A helical minibinder against a bacterial NadR/Ttd14 AAA domain

The surface covered by this binder lay on a bacterial NadR/Ttd14 AAA domain-containing protein. It ran from a helix through an acidic loop to a strand and the helix beyond, mixing carboxylates with leucine side chains and accessible backbone groups. The binder, a miniprotein of 75 residues, laid two helices across it.

Target sequence: MRIAMSGTHRVGKSTLIEDLGEELPEYRSVDEPYHLLEEEGYASASPPCLEDFLEQLRRSLELLEEEDTRNVLFDRCPLDFLGYLLTHEDSDAFDVEEWLTRIRSALKTLDLVVFVPIEERDRIRLPAHEDSQQRREVDEKLAWLLLDDPYELGVEVLSVHGSGDVRIAQVLKRLGRG

Starting binder sequence: GEREKRLLDLLNKLLTEMRKVIERRLRESGGPSEDEIDEARDRHIRFRDRIRALIRAGKITAEEIRQEHEDFLRQ

Modelled complex:
């Protein structure tokens, strides 16, 4: 299958990807657009500005459009960057309608999006300064995009929950790997 | 059409409200099981898809959408 892992920052997405890679040895993982752009010499602001997230969106789309192989785990997908763009302080400069046709087309190449939401127990474990308003706003926006689906993107979604082992089991069950 | 767009906008607002109600009920249930969480999410998605289909077929009114929403929350 072609699978994307989606979620705001600091939800345990990277650990889940690593653990799934061990359970799915025939799968190849593709690193998130932020890291790929960095390796290519792109210099992002700290924190990223609106244009930095637009570059990540473009790179995410290119990854889906150019890679036609099966058994791929993508770290993030275009929906992640919609979440960041729509919540950004400069979001008034972002015209989502300009991108929707291309986003829909790229997302049709995915068999599954695994959404990793913030869970209430995780807030207790996270230091207060790491549970930013942006982090929570992106999480809510991703839930809106993926579960409520107002743009009719039509993506197959598995929203995982629980401990790391429970999350792995949920994904493996969905893949028929019980 | 403009009517279809208005009804889809209404549905989208109700879906967000429903999801927040569902999430609150799950929190208040005292540690819901994996199956309970999955069932609640499946109900939400099925409601969304069913009402969208009725809107696109021209077979539902705003009043009926609001009634379906109330009926959903009562369960």
């Amino acid at each position: 299958m072609r699978i994307a892992m989606s979620g705001t920052h600091r939800v345990g997405k990277s650990t889940l990807i690593e653990d799934l890679g061990e359970e799915l040895p025939e799968y190849r993982s593709v690193d998130e657009p932020y890291h790929l752009l960095e390796e290519e010499g792109y210099a992002s602001a700290s924190p990223p500005c609106l244009e930095d997230f637009l570059e990540q969106l473009r790179r995410s789309l290119e990854l889906l459009e150019e890679e036609d192989t099966r058994n791929v785990l993508f770290d993030r997908c275009p929906l992640d960057f919609l979440g960041y763009l729509l919540t950004h302080e400069d979001s008034d400069a972002f015209d989502v309608e300009e991108w929707l046709t291309r986003i829909r087309s790229a997302l049709k190449t995915l068999d599954l999006v695994v959404f990793v939401p913030i869970e209430e127990r995780d807030r207790i474990r996270l230091p207060a300064h790491e549970d930013s308003q942006q982090r929570r706003e992106v999480d809510e926006k991703l839930a809106w995009l993926l579960l409520d689906d107002p743009y009719e993107l039509g993506v197959e979604v598995l929203s995982v929950h629980g401990s790391g082992d429970v999350r792995i089991a949920q994904v493996l069950k969905r893949l028929g790997r019980g | 059409g403009e009517r279809e767009k208005r009804l889809l906008d209404l549905l989208n607002k109700l879906l967000t409200e429903m999801r927040k109600v569902i999430e609150r009920r799950l929190r208040e249930s005292g540690g819901p099981s994996e199956d309970e969480i999955d069932e609640a999410r499946d109900r939400h998605i099925r409601f969304r898809d069913r009402i969208r289909a009725l809107i696109r077929a021209g077979k539902i009114t705003a009043e009926e959408i609001r009634q379906e929403h109330e009926d959903f929350l009562r369960q």

All structures and outcomes described here were computed predictions, and none was confirmed by experiment.

In the starting model, the binder's first helix presented N12, L15, T16 and R19 to the target's segment from E140 to P150. The second helix placed E34, I37 and R41 near target S159, H161 and Q170, and H44, R48, R52 and R56 along target L147 to E152. Each step made a substitution in the best design so far, the incumbent, and was judged against it.

Step 1 was R19V, in the binder's first helix. The arginine had formed salt bridges with target E140 and D148 while lying against A143 and L147. As long as R19V was included, the binder was predicted to fall far short of the incumbent, and the substitution was dropped. The variant could not be placed on the target with confidence, so its contacts were unknown. Valine is short and uncharged, and it probably could replace neither the link between the carboxylates nor the packing of the long arginine stem.

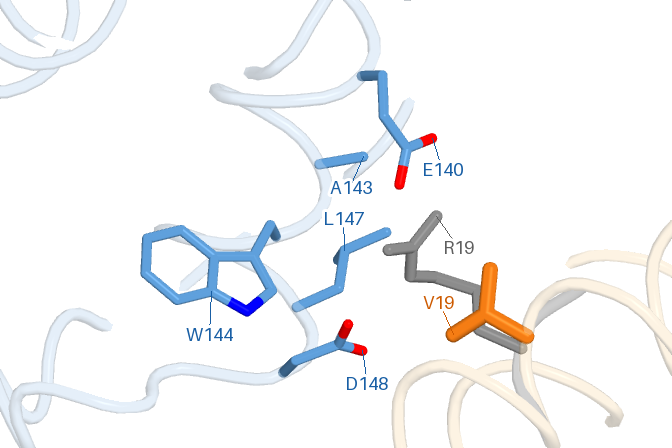
R19V, with the variant laid onto the earlier design's pose, showing the old side chain in gray, the new one in orange and target E140, A143, W144, L147 and D148 in blue. Here and below, any dashes link polar atoms that lie close in one sampled model; the discussion ignores those that don't recur across predictions.

Step 2, H44R, changed a second-helix histidine that had hydrogen-bonded to target D148. The predicted consequence was preserved binding, and the incumbent stayed. The arginine made a salt bridge with D148 and a hydrogen bond to the backbone of target L147. However, binder R48 lost its own bond to that backbone and its contact with target D149, and binder L15 parted from D148. The new interactions appeared to come at the expense of existing ones.

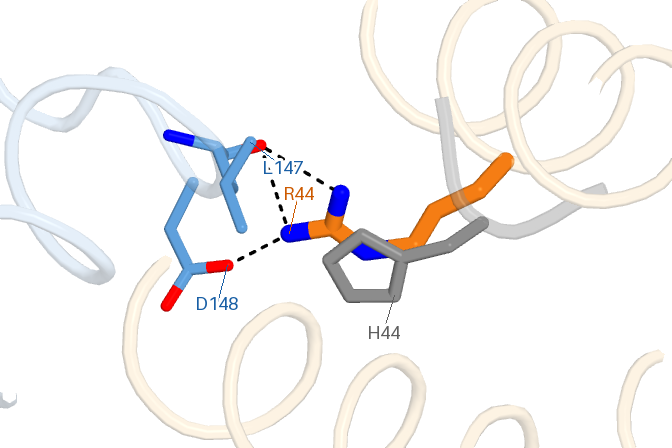
H44R beside target L147 and D148.

Step 3 introduced E34P at the start of the second helix, where the glutamate had rested against target H161 and Q170. With E34P, the modelled complex seemed more tightly bound, and the variant became the incumbent. The proline lay against target V166, and binder R41 gained contact with target L147. Proline is well tolerated in the first turn of a helix, and a compact, uncharged residue may have suited this patch better than a carboxylate with no salt bridge to the target.

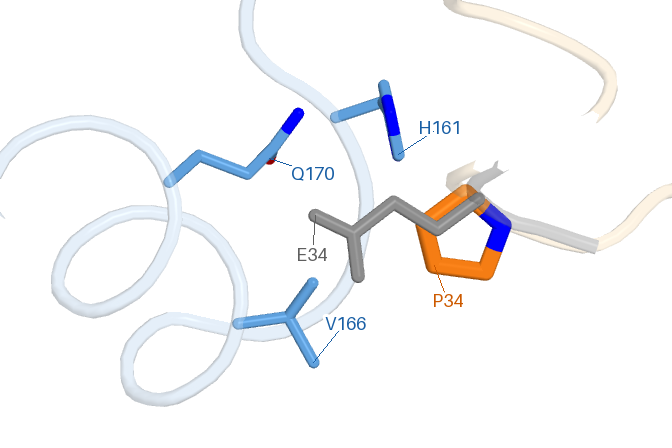
E34P with target H161, V166 and Q170.

Step 4 concerned I37R, a turn further along, where the isoleucine had leaned on target H161. It made no appreciable difference to predicted binding and was not kept. The arginine also lay against H161, as its aliphatic stem would allow. Elsewhere, binder R41 gained a hydrogen bond to the backbone of target L147 and no longer sat close to target R174, while binder L15 and H44 lost their contacts with target D148. These changes may have roughly cancelled.

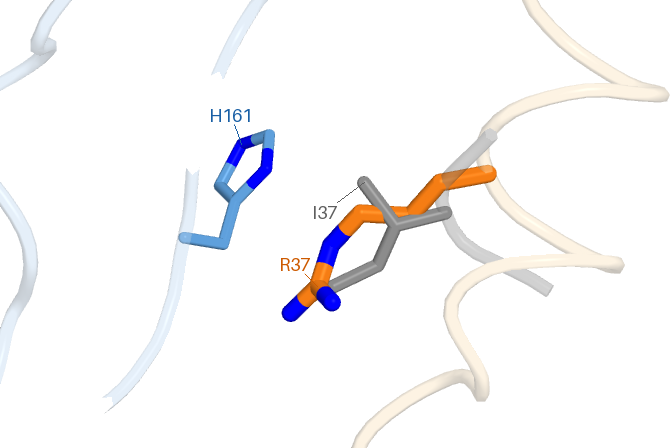
I37R next to target H161.

Step 5 was R48Q, in the second helix. The arginine had hydrogen-bonded to the backbone of target L147 and stretched along D148 and D149. The expected effect on affinity was severely detrimental, and R48 was retained. No reliable bound arrangement emerged for the variant. Glutamine can donate hydrogen bonds but is shorter and neutral, which suggested that reach, positive charge or both mattered beside the acidic loop.

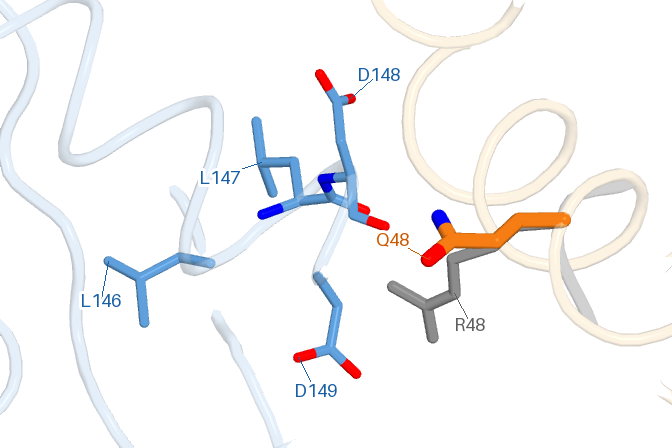
R48Q, with the variant laid onto the earlier design's pose, near target L146, L147, D148 and D149.

Step 6 made the substitution R41Y in the middle of the second helix. In the incumbent, this arginine touched target L147 and sat near the like charge of target R174. Provided it carried R41Y, the binder was predicted to outbind the incumbent, which it therefore replaced. The tyrosine packed against both L147 and H161 of the target, and binder D38 gained a hydrogen bond to target Q170. The benefit plausibly came from removing a repulsion while supplying a broad ring for packing.

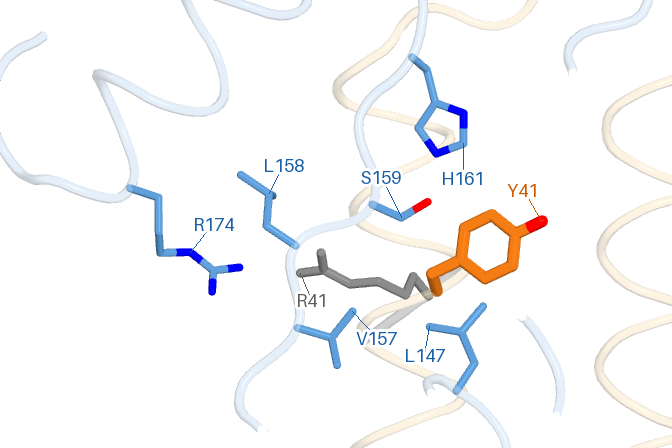
R41Y among target L147, V157, L158, S159, H161 and R174.

Step 7, M18A, shortened a first-helix residue that had no persistent contact with the target. The computed consequence was strengthened binding, and the substitution was carried forward. The alanine made no lasting contact either, and the hydrogen bond from binder D38 to target Q170 disappeared. The contacts did not explain the gain, although an adjustment in the binder's own packing was possible.

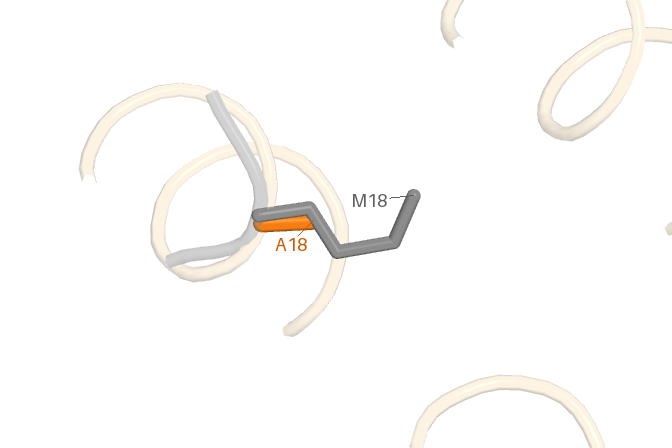
M18A, with no target residue close enough to be drawn.

Step 8 was K20N, at a first-helix lysine that had formed a salt bridge with target E140. With K20N, the modelled complex seemed more loosely bound, so the lysine stayed. The asparagine found no regular partner on the target. Shorter and uncharged, it probably gave up a useful attraction to E140, even though binder R19 was also available to that carboxylate.

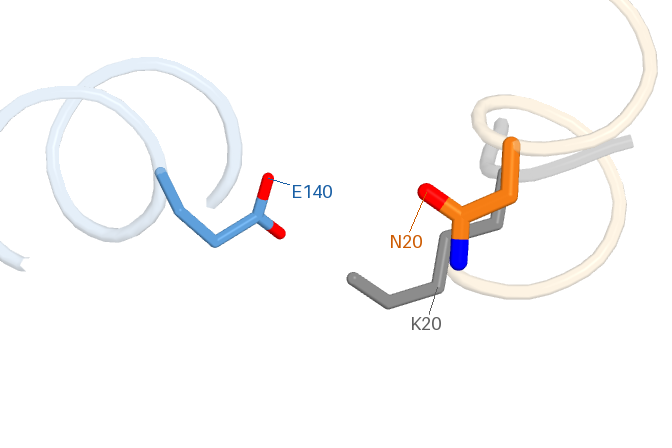
K20N and target E140.

Step 9 turned to R27K, near the end of the first helix, where the arginine had only grazed target E120. Predicted binding was essentially unchanged, and the incumbent stood. The lysine brushed E120 just as lightly. Exchanging one positive side chain for another at the rim of the interface presumably altered little that the target could sense.

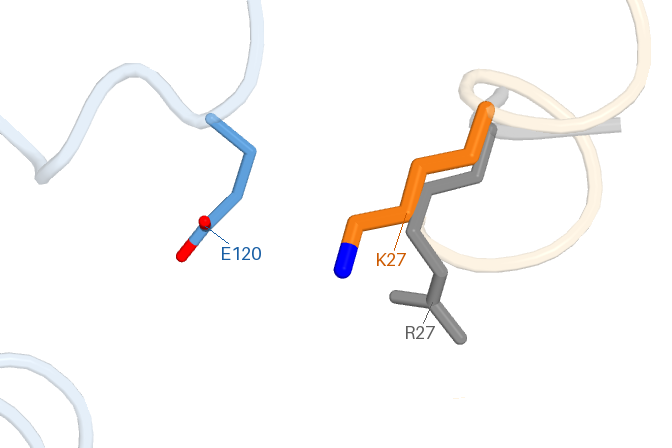
R27K near target E120.

Step 10 was P34T, replacing the proline that by then touched target V166 and Q170. No real effect on affinity was expected from the model, and the proline was kept. The threonine contacted Q170 but not V166. Since it served about as well, the earlier gain at this position probably owed more to replacing glutamate with a small neutral residue than to the proline ring or its contact with V166.

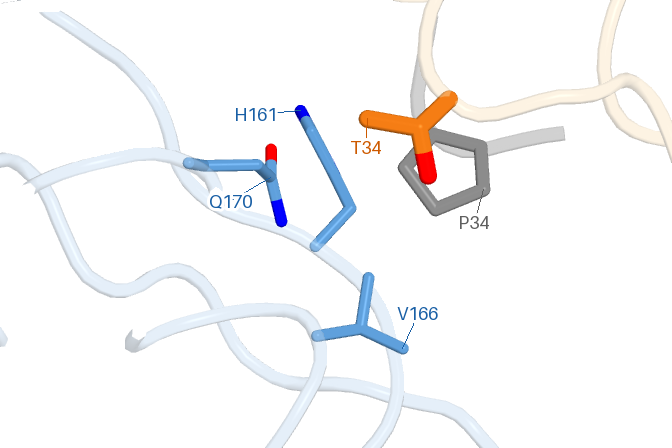
P34T with target H161, V166 and Q170.

Step 11 introduced D38Q in the second helix, where the aspartate had scarcely reached target L158 and S159. So long as D38Q was present, the binder was expected to hold the target more tightly than the incumbent did, and the variant took its place. The glutamine packed against target L158 and Q170 and hydrogen-bonded to the backbone of S159. Binder P34 also gained contacts with target H161 and G162, and a hydrogen bond from its backbone to Q170. The extra length and an amide able to donate hydrogen bonds probably let this residue engage the strand and settle the nearby end of the helix.

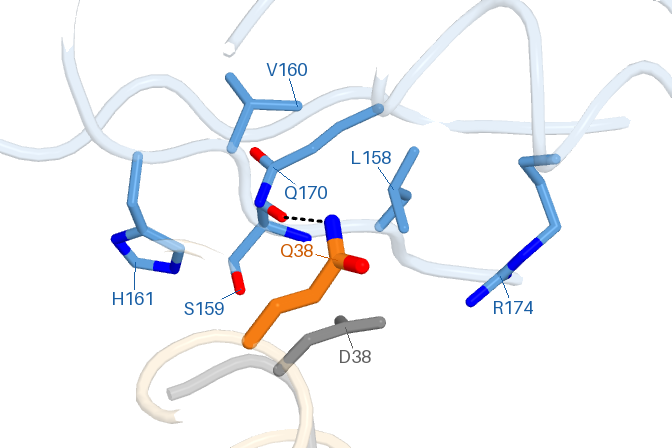
D38Q among target L158, S159, V160, H161, Q170 and R174.

Step 12, T16Y, replaced a first-helix threonine that had hydrogen-bonded to target D148. The result, as computed, was binding of about the same strength, and the threonine remained. The tyrosine only skimmed target E140, W144 and D148. The threonine's hydrogen bond thus appeared dispensable, and the larger ring found no close packing to exploit.

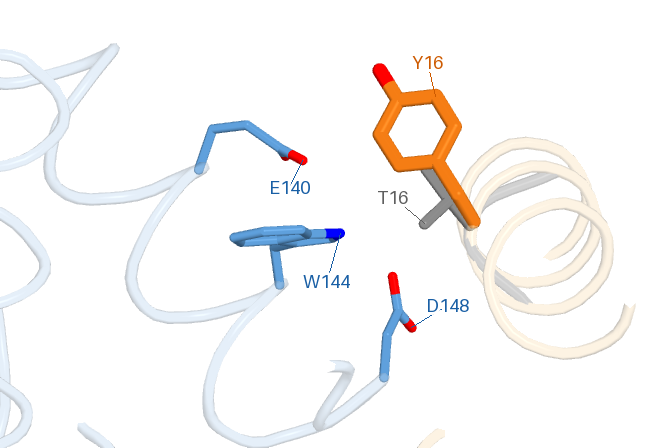
T16Y beside target E140, W144 and D148.

Step 13 was R48V. In the incumbent, this arginine hydrogen-bonded to the backbones of target L146 and L147 and lay against D148 and D149. The predicted effect on affinity was strongly detrimental, and the variant was set aside. The valine hardly reached L147 and D148. Further away, binder P34 lost contact with target G162, and binder D35 and Q38 both lost target Q170. Taken with R48Q, this suggested that the long, charged side chain anchored the second helix in a way that neither a neutral amide nor a small hydrophobic group could.

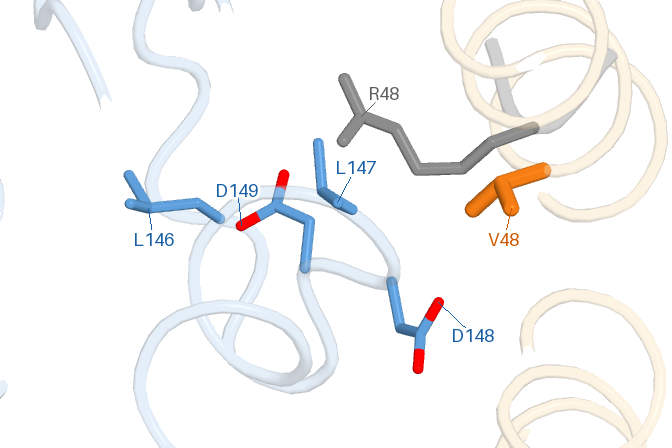
R48V with target L146, L147, D148 and D149.

Step 14 took up L8D, early in the first helix, where the leucine had made only glancing contact with target E152. It left predicted binding about where it was and was not adopted. The aspartate placed its negative charge near E152, and binder R52 lost its salt bridge to that residue. Both changes looked unfavorable, so this edge of the interface seemed forgiving, perhaps because water screened the charges.

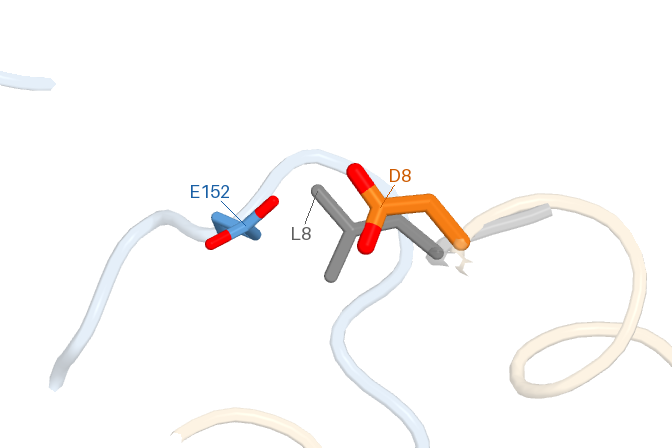
L8D near target E152.

Step 15 was T16R, again removing the threonine that hydrogen-bonded to target D148. The expected effect on affinity was negligible, and the incumbent was retained. The arginine formed a salt bridge with target E140, while binder Q38 lost its packing against target Q170. Binder R19 and K20 already paired with E140, so a further positive charge may have had little to add.

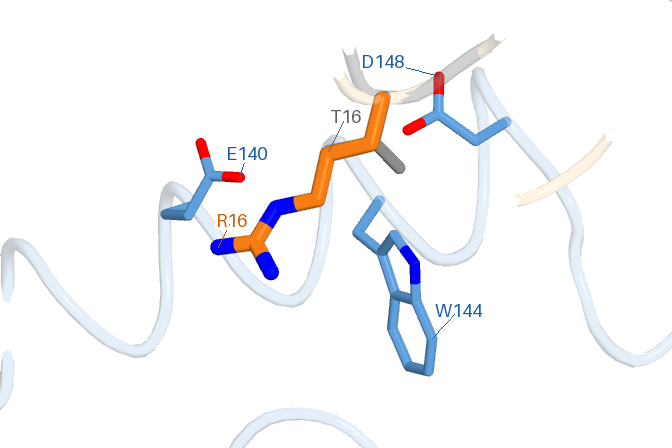
T16R beside target E140, W144 and D148.

The best design overall was the incumbent established in step 11. It carried M18A/E34P/D38Q/R41Y, had a confidently modelled interface and was predicted to bind far better than the starting design.

Final binder sequence: GEREKRLLDLLNKLLTEARKVIERRLRESGGPSPDEIQEAYDRHIRFRDRIRALIRAGKITAEEIRQEHEDFLRQ

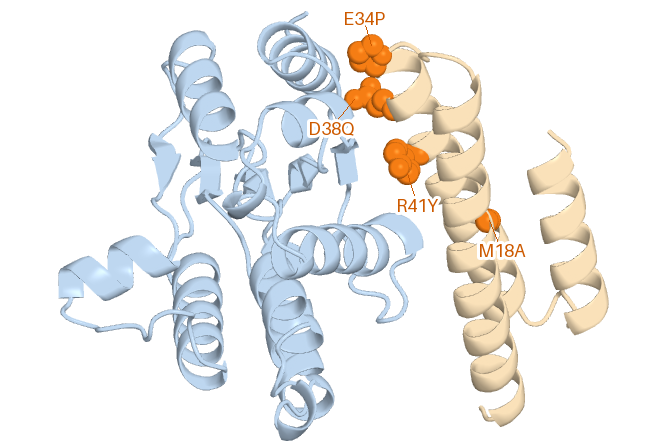
The whole final complex, with the target in pale blue, the binder in pale orange and the side chains that differ from the start as orange spheres.

Against the acidic part of this target, the predictions favored long, positive side chains at particular binder positions: R19 between target E140 and D148, R48 against the backbone of target L146 and L147, and K20 beside E140. Shorter, neutral replacements were the changes to avoid, with large predicted losses at 19 and 48 and a plain one at 20. Extra arginines at 16, 37 and 44 brought no advantage, so placement seemed to count for more than total charge. Binder R52 and R56 also paired with the acidic loop, but neither was varied.

Around the target's strand and the following helix, the predictions favored neutral side chains over the original charged ones: a compact proline or threonine at binder position 34, a glutamine at 38 reaching the backbone of target S159, and a tyrosine at 41 lying against target L147 and H161 without bringing a positive charge near R174. Alanine was preferred to methionine at binder position 18 for reasons the contacts did not reveal, while positions 8, 16 and 27 tolerated the substitutions tried there.